Engineer: The target is a YdhG-like domain-containing protein from Lactobacillaceae.

Target sequence: MAKFETLAAFLDSIPGPTNRQKLTDLIAWIPTQFPQLELRIAWNQPMFTDHGTFIIGFSAAKNHIAVAVEDFTLEHFRETISAAGYASTKRLFQMRWDQEWSQSLLKQLIAFNITDKQGVDAFWRKA

Starting minibinder: PDEKKVNEAADFFTANGYENMDVILLAGAVGSELKEKGVSKKTTKYVTDFLLATADRMKEEEQ

Backbone model:
């Protein structure tokens, strides 16, 4: 398995310049909206954290961007995510490469996690 | 990790509607839980390496 130590290496692994640019733009947009977030590569995937706790993460699948916000937040926003036109797996939602990513939805998800996880010291929520 | 067991796990997760990112997140969550419960570094690494190898196999199958 290729190991990506930098964002640039992760992005270079995405086939197709249009798809690569879309995820590049999305990842660049997030700090313009939430400058307190810190980006890191965790388990070969770009993940944004706040004071060391996970907020939102991304992977590039063949047909979509997979978005992780933790099960608690995914469940809380499941109807909003569906209304935005995105399908979900059990633990993720999926933004197909041919769909526009929703700034409004992503802002809501990120803001919710920042607020709800203010007191969380661990990387992940506890059950 | 045992390649046969990794392939069997990948088939299981795929059949149950998981994609590779789901399993990456699971590996992270399981690793954190094992560490918090005082499980050895060796055992924790074995489990998380197995799950990450499983996620990698699932991604290869997606094509």
């Amino acid at each position: 398995m290729a190991k990506f130590e930098t964002l640039a290496a992760f992005l270079d692994s995405i086939p197709g310049p249009t798809n690569r640019q879309k995820l590049t733009d999305l990842i660049a947009w997030i700090p313009t909206q939430f400058p307190q977030l810190e980006l890191r590569i965790a388990w070969n995937q770009p993940m944004f954290t706040d004071h060391g706790t996970f907020i939102i993460g991304f992977s590039a699948a063949k047909n979509h961007i997979a978005v992780a916000v933790e099960d608690f937040t995914l469940e809380h926003f499941r109807e909003t995510i569906s209304a935005a036109g995105y399908a979900s797996t059990k633990r993720l939602f999926q933004m197909r490469w041919d769909q526009e990513w929703s700034q409004s939805l992503l802002k809501q998800l990120i803001a919710f996690n920042i607020t709800d996880k203010q007191g969380v010291d661990a990387f992940w929520r506890k059950a | 990790p045992d390649e046969k067991k990794v392939n069997e796990a990948a088939d299981f997760f795929t059949a149950n509607g998981y994609e590779n990112m789901d399993v990456i997140l699971l590996a992270g969550a399981v690793g954190s839980e094992l560490k918090e419960k005082g499980v050895s570094k060796k055992t924790t690494k074995y489990v998380t390496d197995f799950l990450l190898a499983t996620a990698d196999r699932m991604k290869e199958e997606e094509q």

Analyst: All structures and outcomes here are computed predictions, with no experimental check.

Engineer: The first mutant has E to Q at binder position 19, in a loop, and S to W at 32, in helix 2. What happens?

Analyst: Predicted binding is reduced, and the mutant has no reliable placement. Originally, E19 hydrogen-bonds to the target's H64 and Q94, while S32 only grazes its W124. Either the lost charge or the added bulk could be responsible.

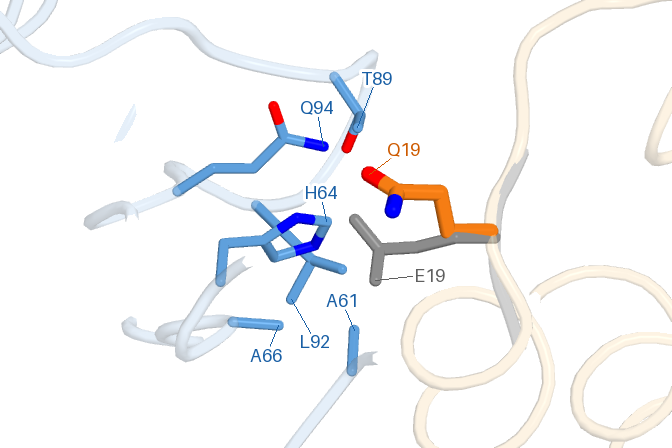
E to Q at 19, overlaid on the earlier pose near target H64 and Q94, with the old side chain gray, the new one orange and target residues blue. Each close-up shows one of several predicted models, with close polar atoms joined by dashes; a bond that most other predictions lack is treated as absent in the text.

Engineer: And E to Q at 19 alone?

Analyst: That also reduces predicted binding and leaves the pose uncertain. Glutamine keeps glutamate's shape but replaces a charged hydrogen-bond acceptor with a neutral amide. I infer that the target's H64 and Q94 favor the carboxylate.

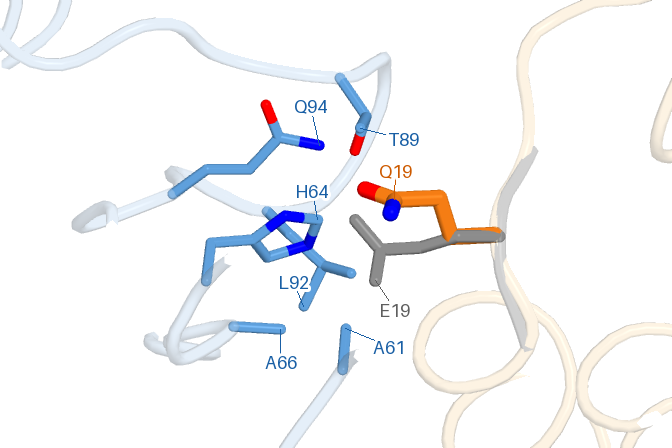
E to Q at 19, overlaid on the earlier pose beside target H64, L92 and Q94.

Engineer: What about E to T at 19, with K to V at 59 in helix 3?

Analyst: Predicted binding is greatly reduced, with no dependable pose. Threonine is probably too short to replace E19's bonds, and valine cannot make the side-chain hydrogen bond that K59 offers the backbone of target A60. Their effects can't be separated.

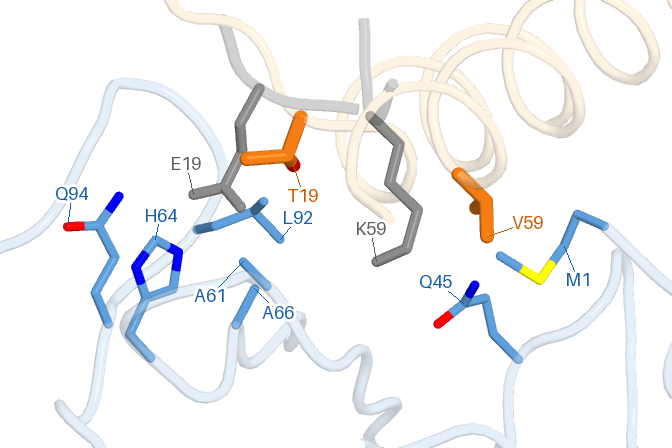
E to T at 19 and K to V at 59, with target Q45, H64 and Q94.

Engineer: Next is G to Q at 28 in helix 2, plus Q to D at 63, the binder's last residue.

Analyst: The pair sharply reduces predicted binding, and the docking becomes uncertain. G28 just brushes target W124, while Q63 has no consistent contact. Crowding at 28 is my suspicion, though this mutant doesn't isolate it.

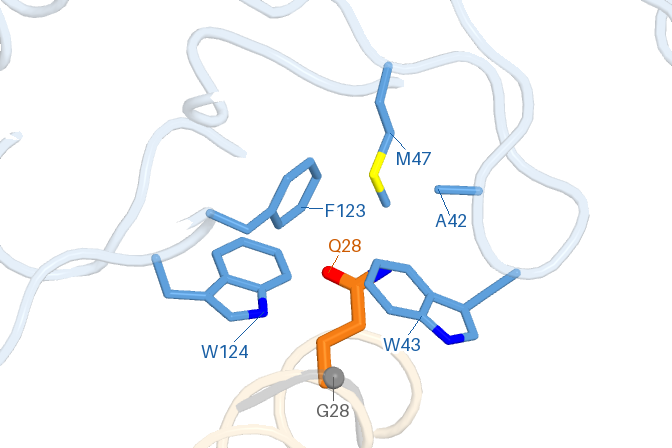
G to Q at 28, overlaid on the earlier pose near target W43, M47 and W124.

Engineer: How does M to S at 21, in helix 2, fare?

Analyst: There is a large reduction in predicted binding, and no trustworthy pose. Methionine lies against the target's Q45, S59 and L92, its flexible nonpolar chain following the surface of the strands. Small, polar serine would likely leave that space unfilled.

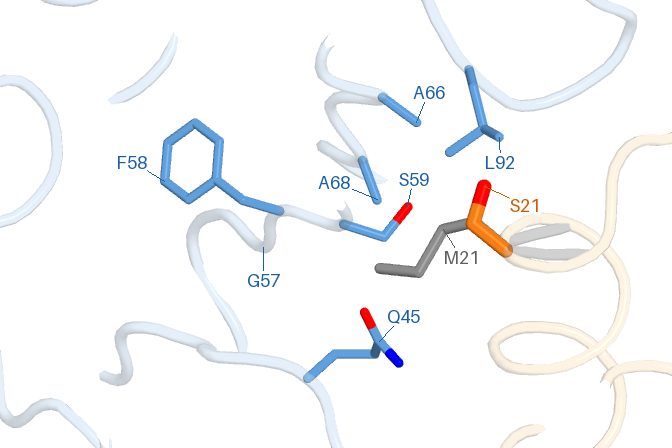
M to S at 21, overlaid on the earlier pose among target Q45, S59 and L92.

Engineer: And K to F at 59?

Analyst: Predicted binding is greatly improved, making this the new baseline. Lysine's bond to the backbone of target A60 gives way to a ring resting on target F4 and N44. Binder M21 also gains target M47 and A68, and binder I24 gains target W124. The aromatic ring seems to help helix 2 settle as well.

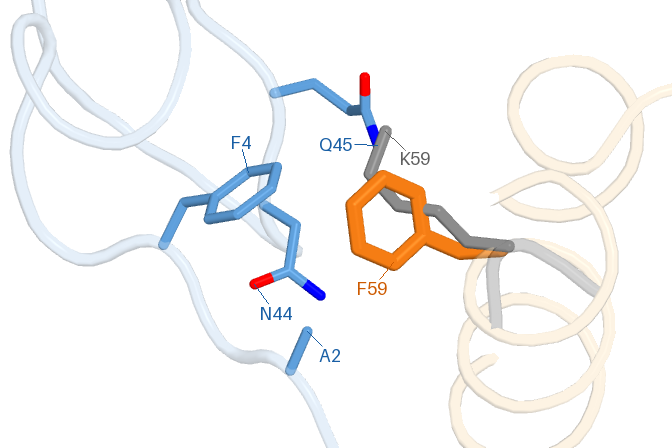
K to F at 59 beside target F4 and N44, with the old binder overlaid on the new pose.

Engineer: Now three swaps: N to L at 20 and E to V at 36, in helix 2, and L to H at 52, in helix 3.

Analyst: Together they reduce predicted binding. L20 makes fuller contact with target Q45 than asparagine does, V36 skims target A127 just as glutamate does, and H52 takes leucine's place against target W43. Elsewhere, binder D22 loses its hydrogen bond to target T89. That may matter, but no single swap can be blamed.

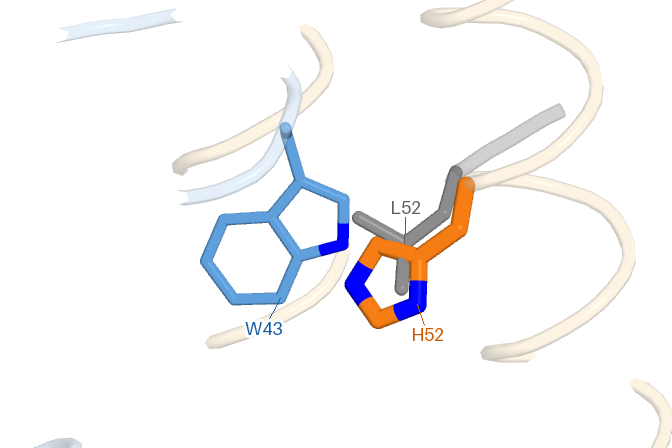
L to H at 52 next to target W43.

Engineer: What does G to V at 28 do?

Analyst: It reduces predicted binding severely, leaving no convincing pose. With only a hydrogen for a side chain, glycine can let the helix approach target W124 closely. Branched valine probably doesn't fit there.

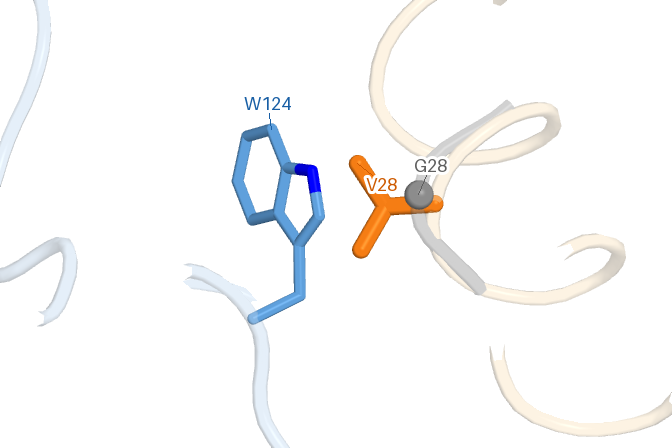
G to V at 28, overlaid on the earlier pose by target W124.

Engineer: Take E to R at 19 with I to V at 24, in helix 2.

Analyst: Predicted binding is heavily reduced, and the placement is unreliable. Arginine reverses the charge facing target H64 and Q94. Valine trims a carbon from the isoleucine that lies against target W43 and W124. Both are plausible costs.

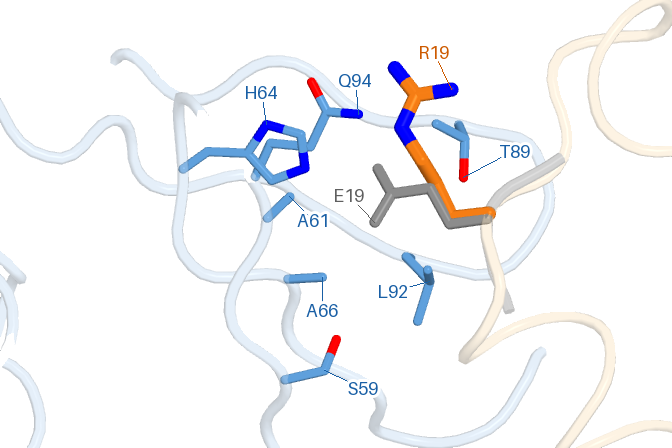
E to R at 19 near target H64, L92 and Q94.

Engineer: How about E to R at 33 in helix 2, and R to Q at 57 in helix 3?

Analyst: Predicted binding is essentially unchanged, so the baseline stays. Position 33 eases away from target A127, while binder S32 picks up target K126 and A127. Neither residue at 57 makes a lasting contact. These positions appear tolerant, even of a charge reversal at 33.

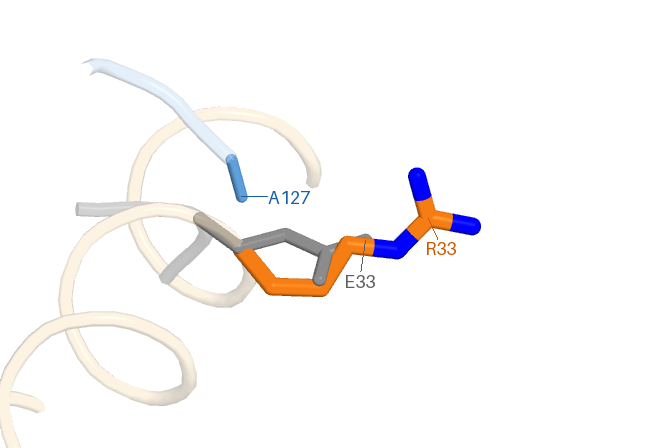
E to R at 33 beside target A127.

Engineer: Next, G to E at 28 and E to L at 60, in helix 3.

Analyst: This mutant shows greatly reduced predicted binding and no settled pose. E60 hardly reaches target M1, so it has little contact to lose. A charged side chain pushed toward target W124 from 28 seems the likelier problem, given the valine result.

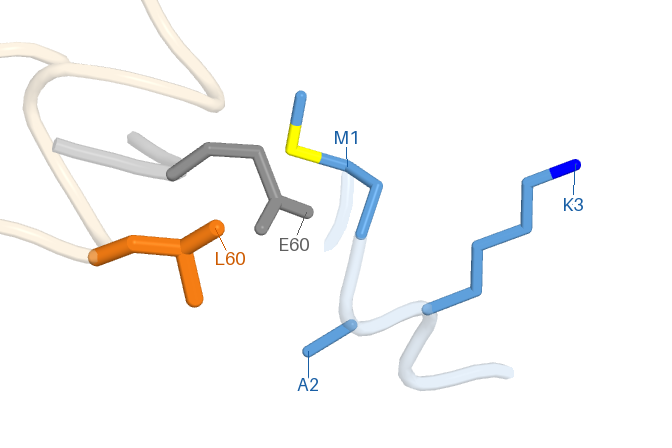
E to L at 60 near target M1, A2 and K3.

Engineer: And E to L at 19, A to E at 29 in helix 2, and E to W at 36?

Analyst: Predicted binding is reduced by a wide margin, again without a credible pose. Leucine's side chain cannot hydrogen-bond to target H64 or Q94. A29 and E36 only brush target R91 and A127, respectively, and what their larger replacements do is unclear.

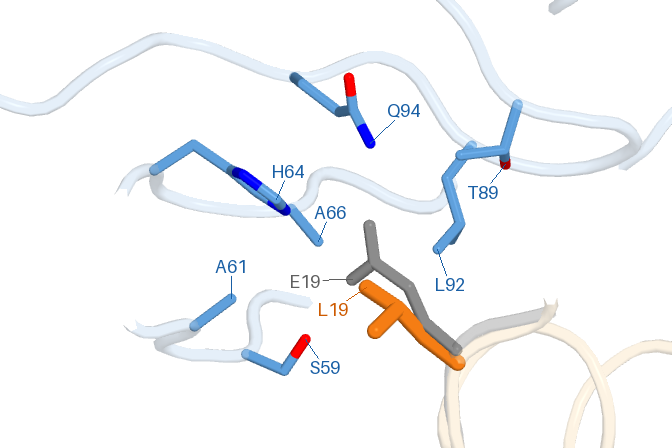
E to L at 19, overlaid on the earlier pose near target H64, L92 and Q94.

Engineer: What about K to L at 5 in helix 1, D to E at 22 in helix 2, and L to H at 52?

Analyst: This combination improves predicted binding and becomes the baseline. Position 5 stays clear of the target. The longer E22 gives up aspartate's bond to the backbone of target R91, but keeps the T89 hydrogen bond and L92 contact and now also rests on T89. H52 adds a hydrogen bond to target W43. The same histidine appears in an earlier unfavorable mutant, so no swap earns the credit alone.

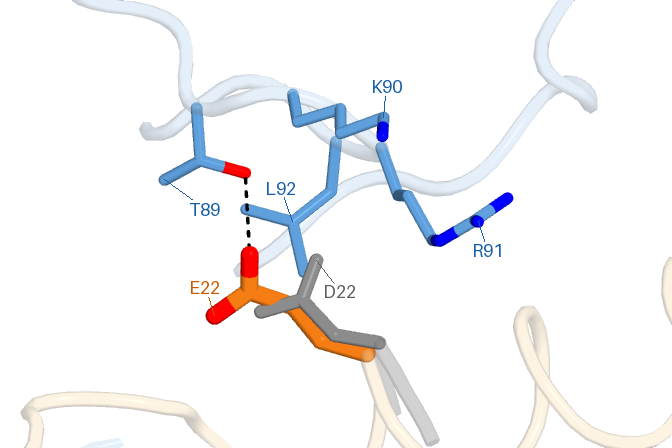
D to E at 22 with target T89, R91 and L92.

Engineer: Then L to F at 25, in helix 2, with H to Y at 52?

Analyst: Predicted binding is strongly reduced. F25 keeps leucine's contacts with target A68 and W124, drops R91, and reaches M47, F54 and E70. Y52 stays on target W43 but moves its hydrogen bond to W124, and binder M21 loses target M47. The contacts don't clearly explain the drop, though the larger rings may disturb the fit.

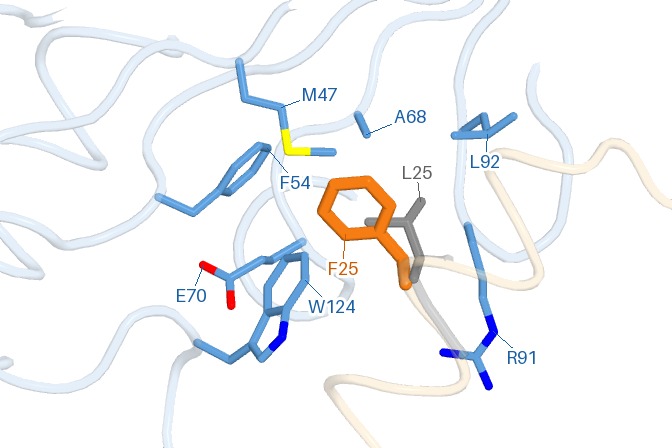
L to F at 25 among target M47, F54, A68, E70 and W124.

Engineer: Consider F to W at 59 and E to K at 62, both in helix 3.

Analyst: Predicted binding is improved, and both swaps enter the baseline. W59 keeps target N44 and trades F4 for F10 and Q45. Binder I24 gains target M47, while binder E33 lets go of target A127. Position 62 only skims target A60 either way, so the broader ring is the likelier contributor, though it isn't tested alone.

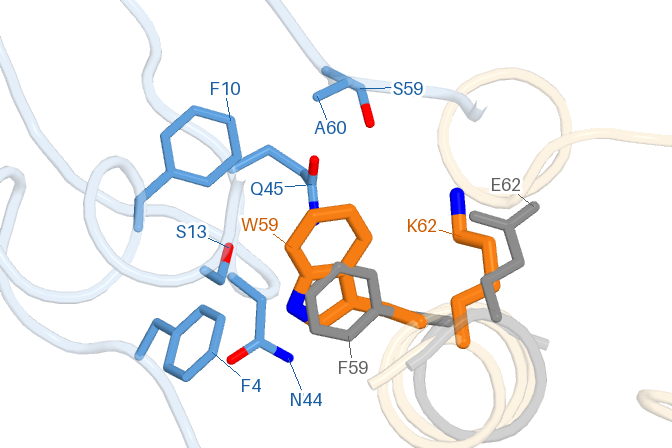
F to W at 59 and E to K at 62, with target F4, F10, N44, Q45 and A60.

Engineer: What follows from G to F at 28 and W to K at 59?

Analyst: A steep reduction in predicted binding, with the pose in doubt. Lysine removes the ring lying on target F10, N44 and Q45, and phenylalanine puts bulk where glycine approaches target W124. Earlier mutants suggest both could hurt.

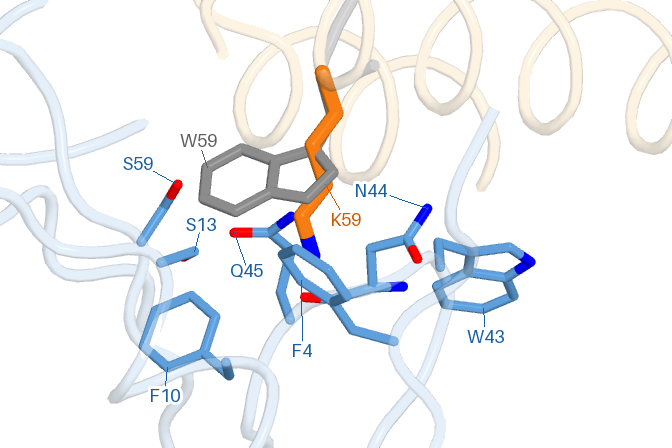
W to K at 59, overlaid on the earlier pose near target F10, N44 and Q45.

Engineer: And I to L at 24?

Analyst: Predicted binding is much reduced. Isoleucine touches target W43, M47 and W124, whereas leucine keeps only W43, and binder M21 loses target M47 too. The two side chains are equal in size and both nonpolar, so the position of the branch appears to matter.

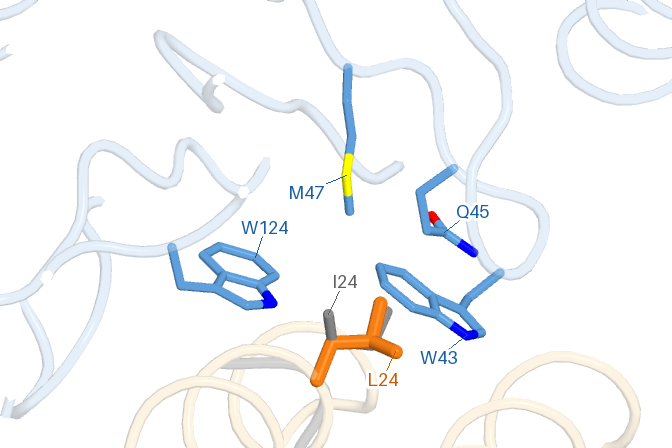
I to L at 24 with target W43, M47 and W124.

Engineer: How does L to W at 25 turn out?

Analyst: The swap greatly reduces predicted binding, and no clear pose emerges. Leucine fits against target A68, R91 and W124. Tryptophan is probably too large for that space, which agrees with the mutant carrying phenylalanine here.

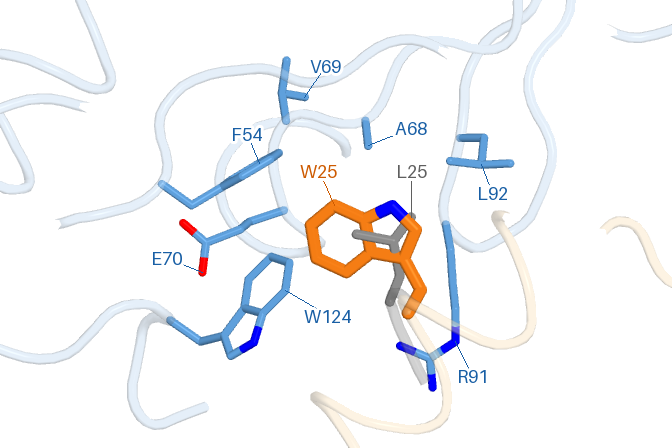
L to W at 25 near target A68, R91 and W124.

Engineer: What about S to N at 32 and E to Q at 60?

Analyst: Predicted binding is about unchanged, and neither swap is kept. N32 preserves serine's hydrogen bond to the backbone of target R125 but loses the contacts with K126 and A127. Binder I24 slips off target M47, and position 60 stays unengaged. Either small polar residue seems adequate at 32.

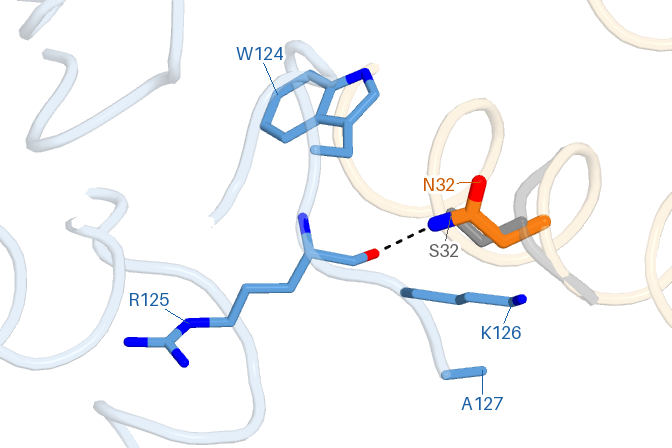
S to N at 32 alongside target R125, K126 and A127.

Engineer: Which design comes out best overall?

Analyst: The baseline carrying K to L at 5, D to E at 22, L to H at 52, K to W at 59 by way of F, and E to K at 62. Its predicted binding is greatly improved over the start, and its modelled interface is confident.

Final sequence: PDEKLVNEAADFFTANGYENMEVILLAGAVGSELKEKGVSKKTTKYVTDFLHATADRMWEEKQ

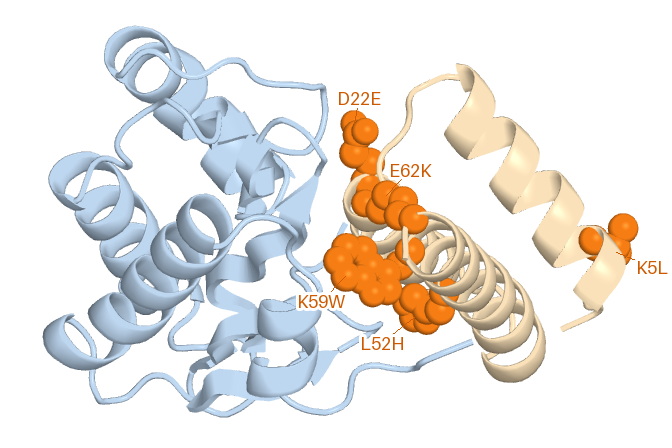
The final complex, with the target pale blue, the binder pale orange and side chains that differ from the start as orange spheres.

Engineer: So what does this target want from a binder?

Analyst: The predictions favor a closely fitted nonpolar face on helix 2: M21 across the target's strands around Q45, M47 and S59, I24 against its W43, M47 and W124, and L25 against its A68, R91 and W124. They also favor glycine at 28 and an aromatic ring at 59, with tryptophan reaching target F10, N44 and Q45.

Hydrogen bonds surround that core, from binder E19 to target H64 and Q94, from an acid at 22 to target T89, and from a small polar residue at 32 to the backbone of target R125. In the final model, binder H52 rests on target W43, and binder D56 bonds to target N44, though D56 is never varied.

Binder positions 33, 57 and 60 look more forgiving. The predictions argue against removing the carboxylate at 19, shrinking 21, reshaping 24, putting large rings at 25 or replacing the glycine at 28.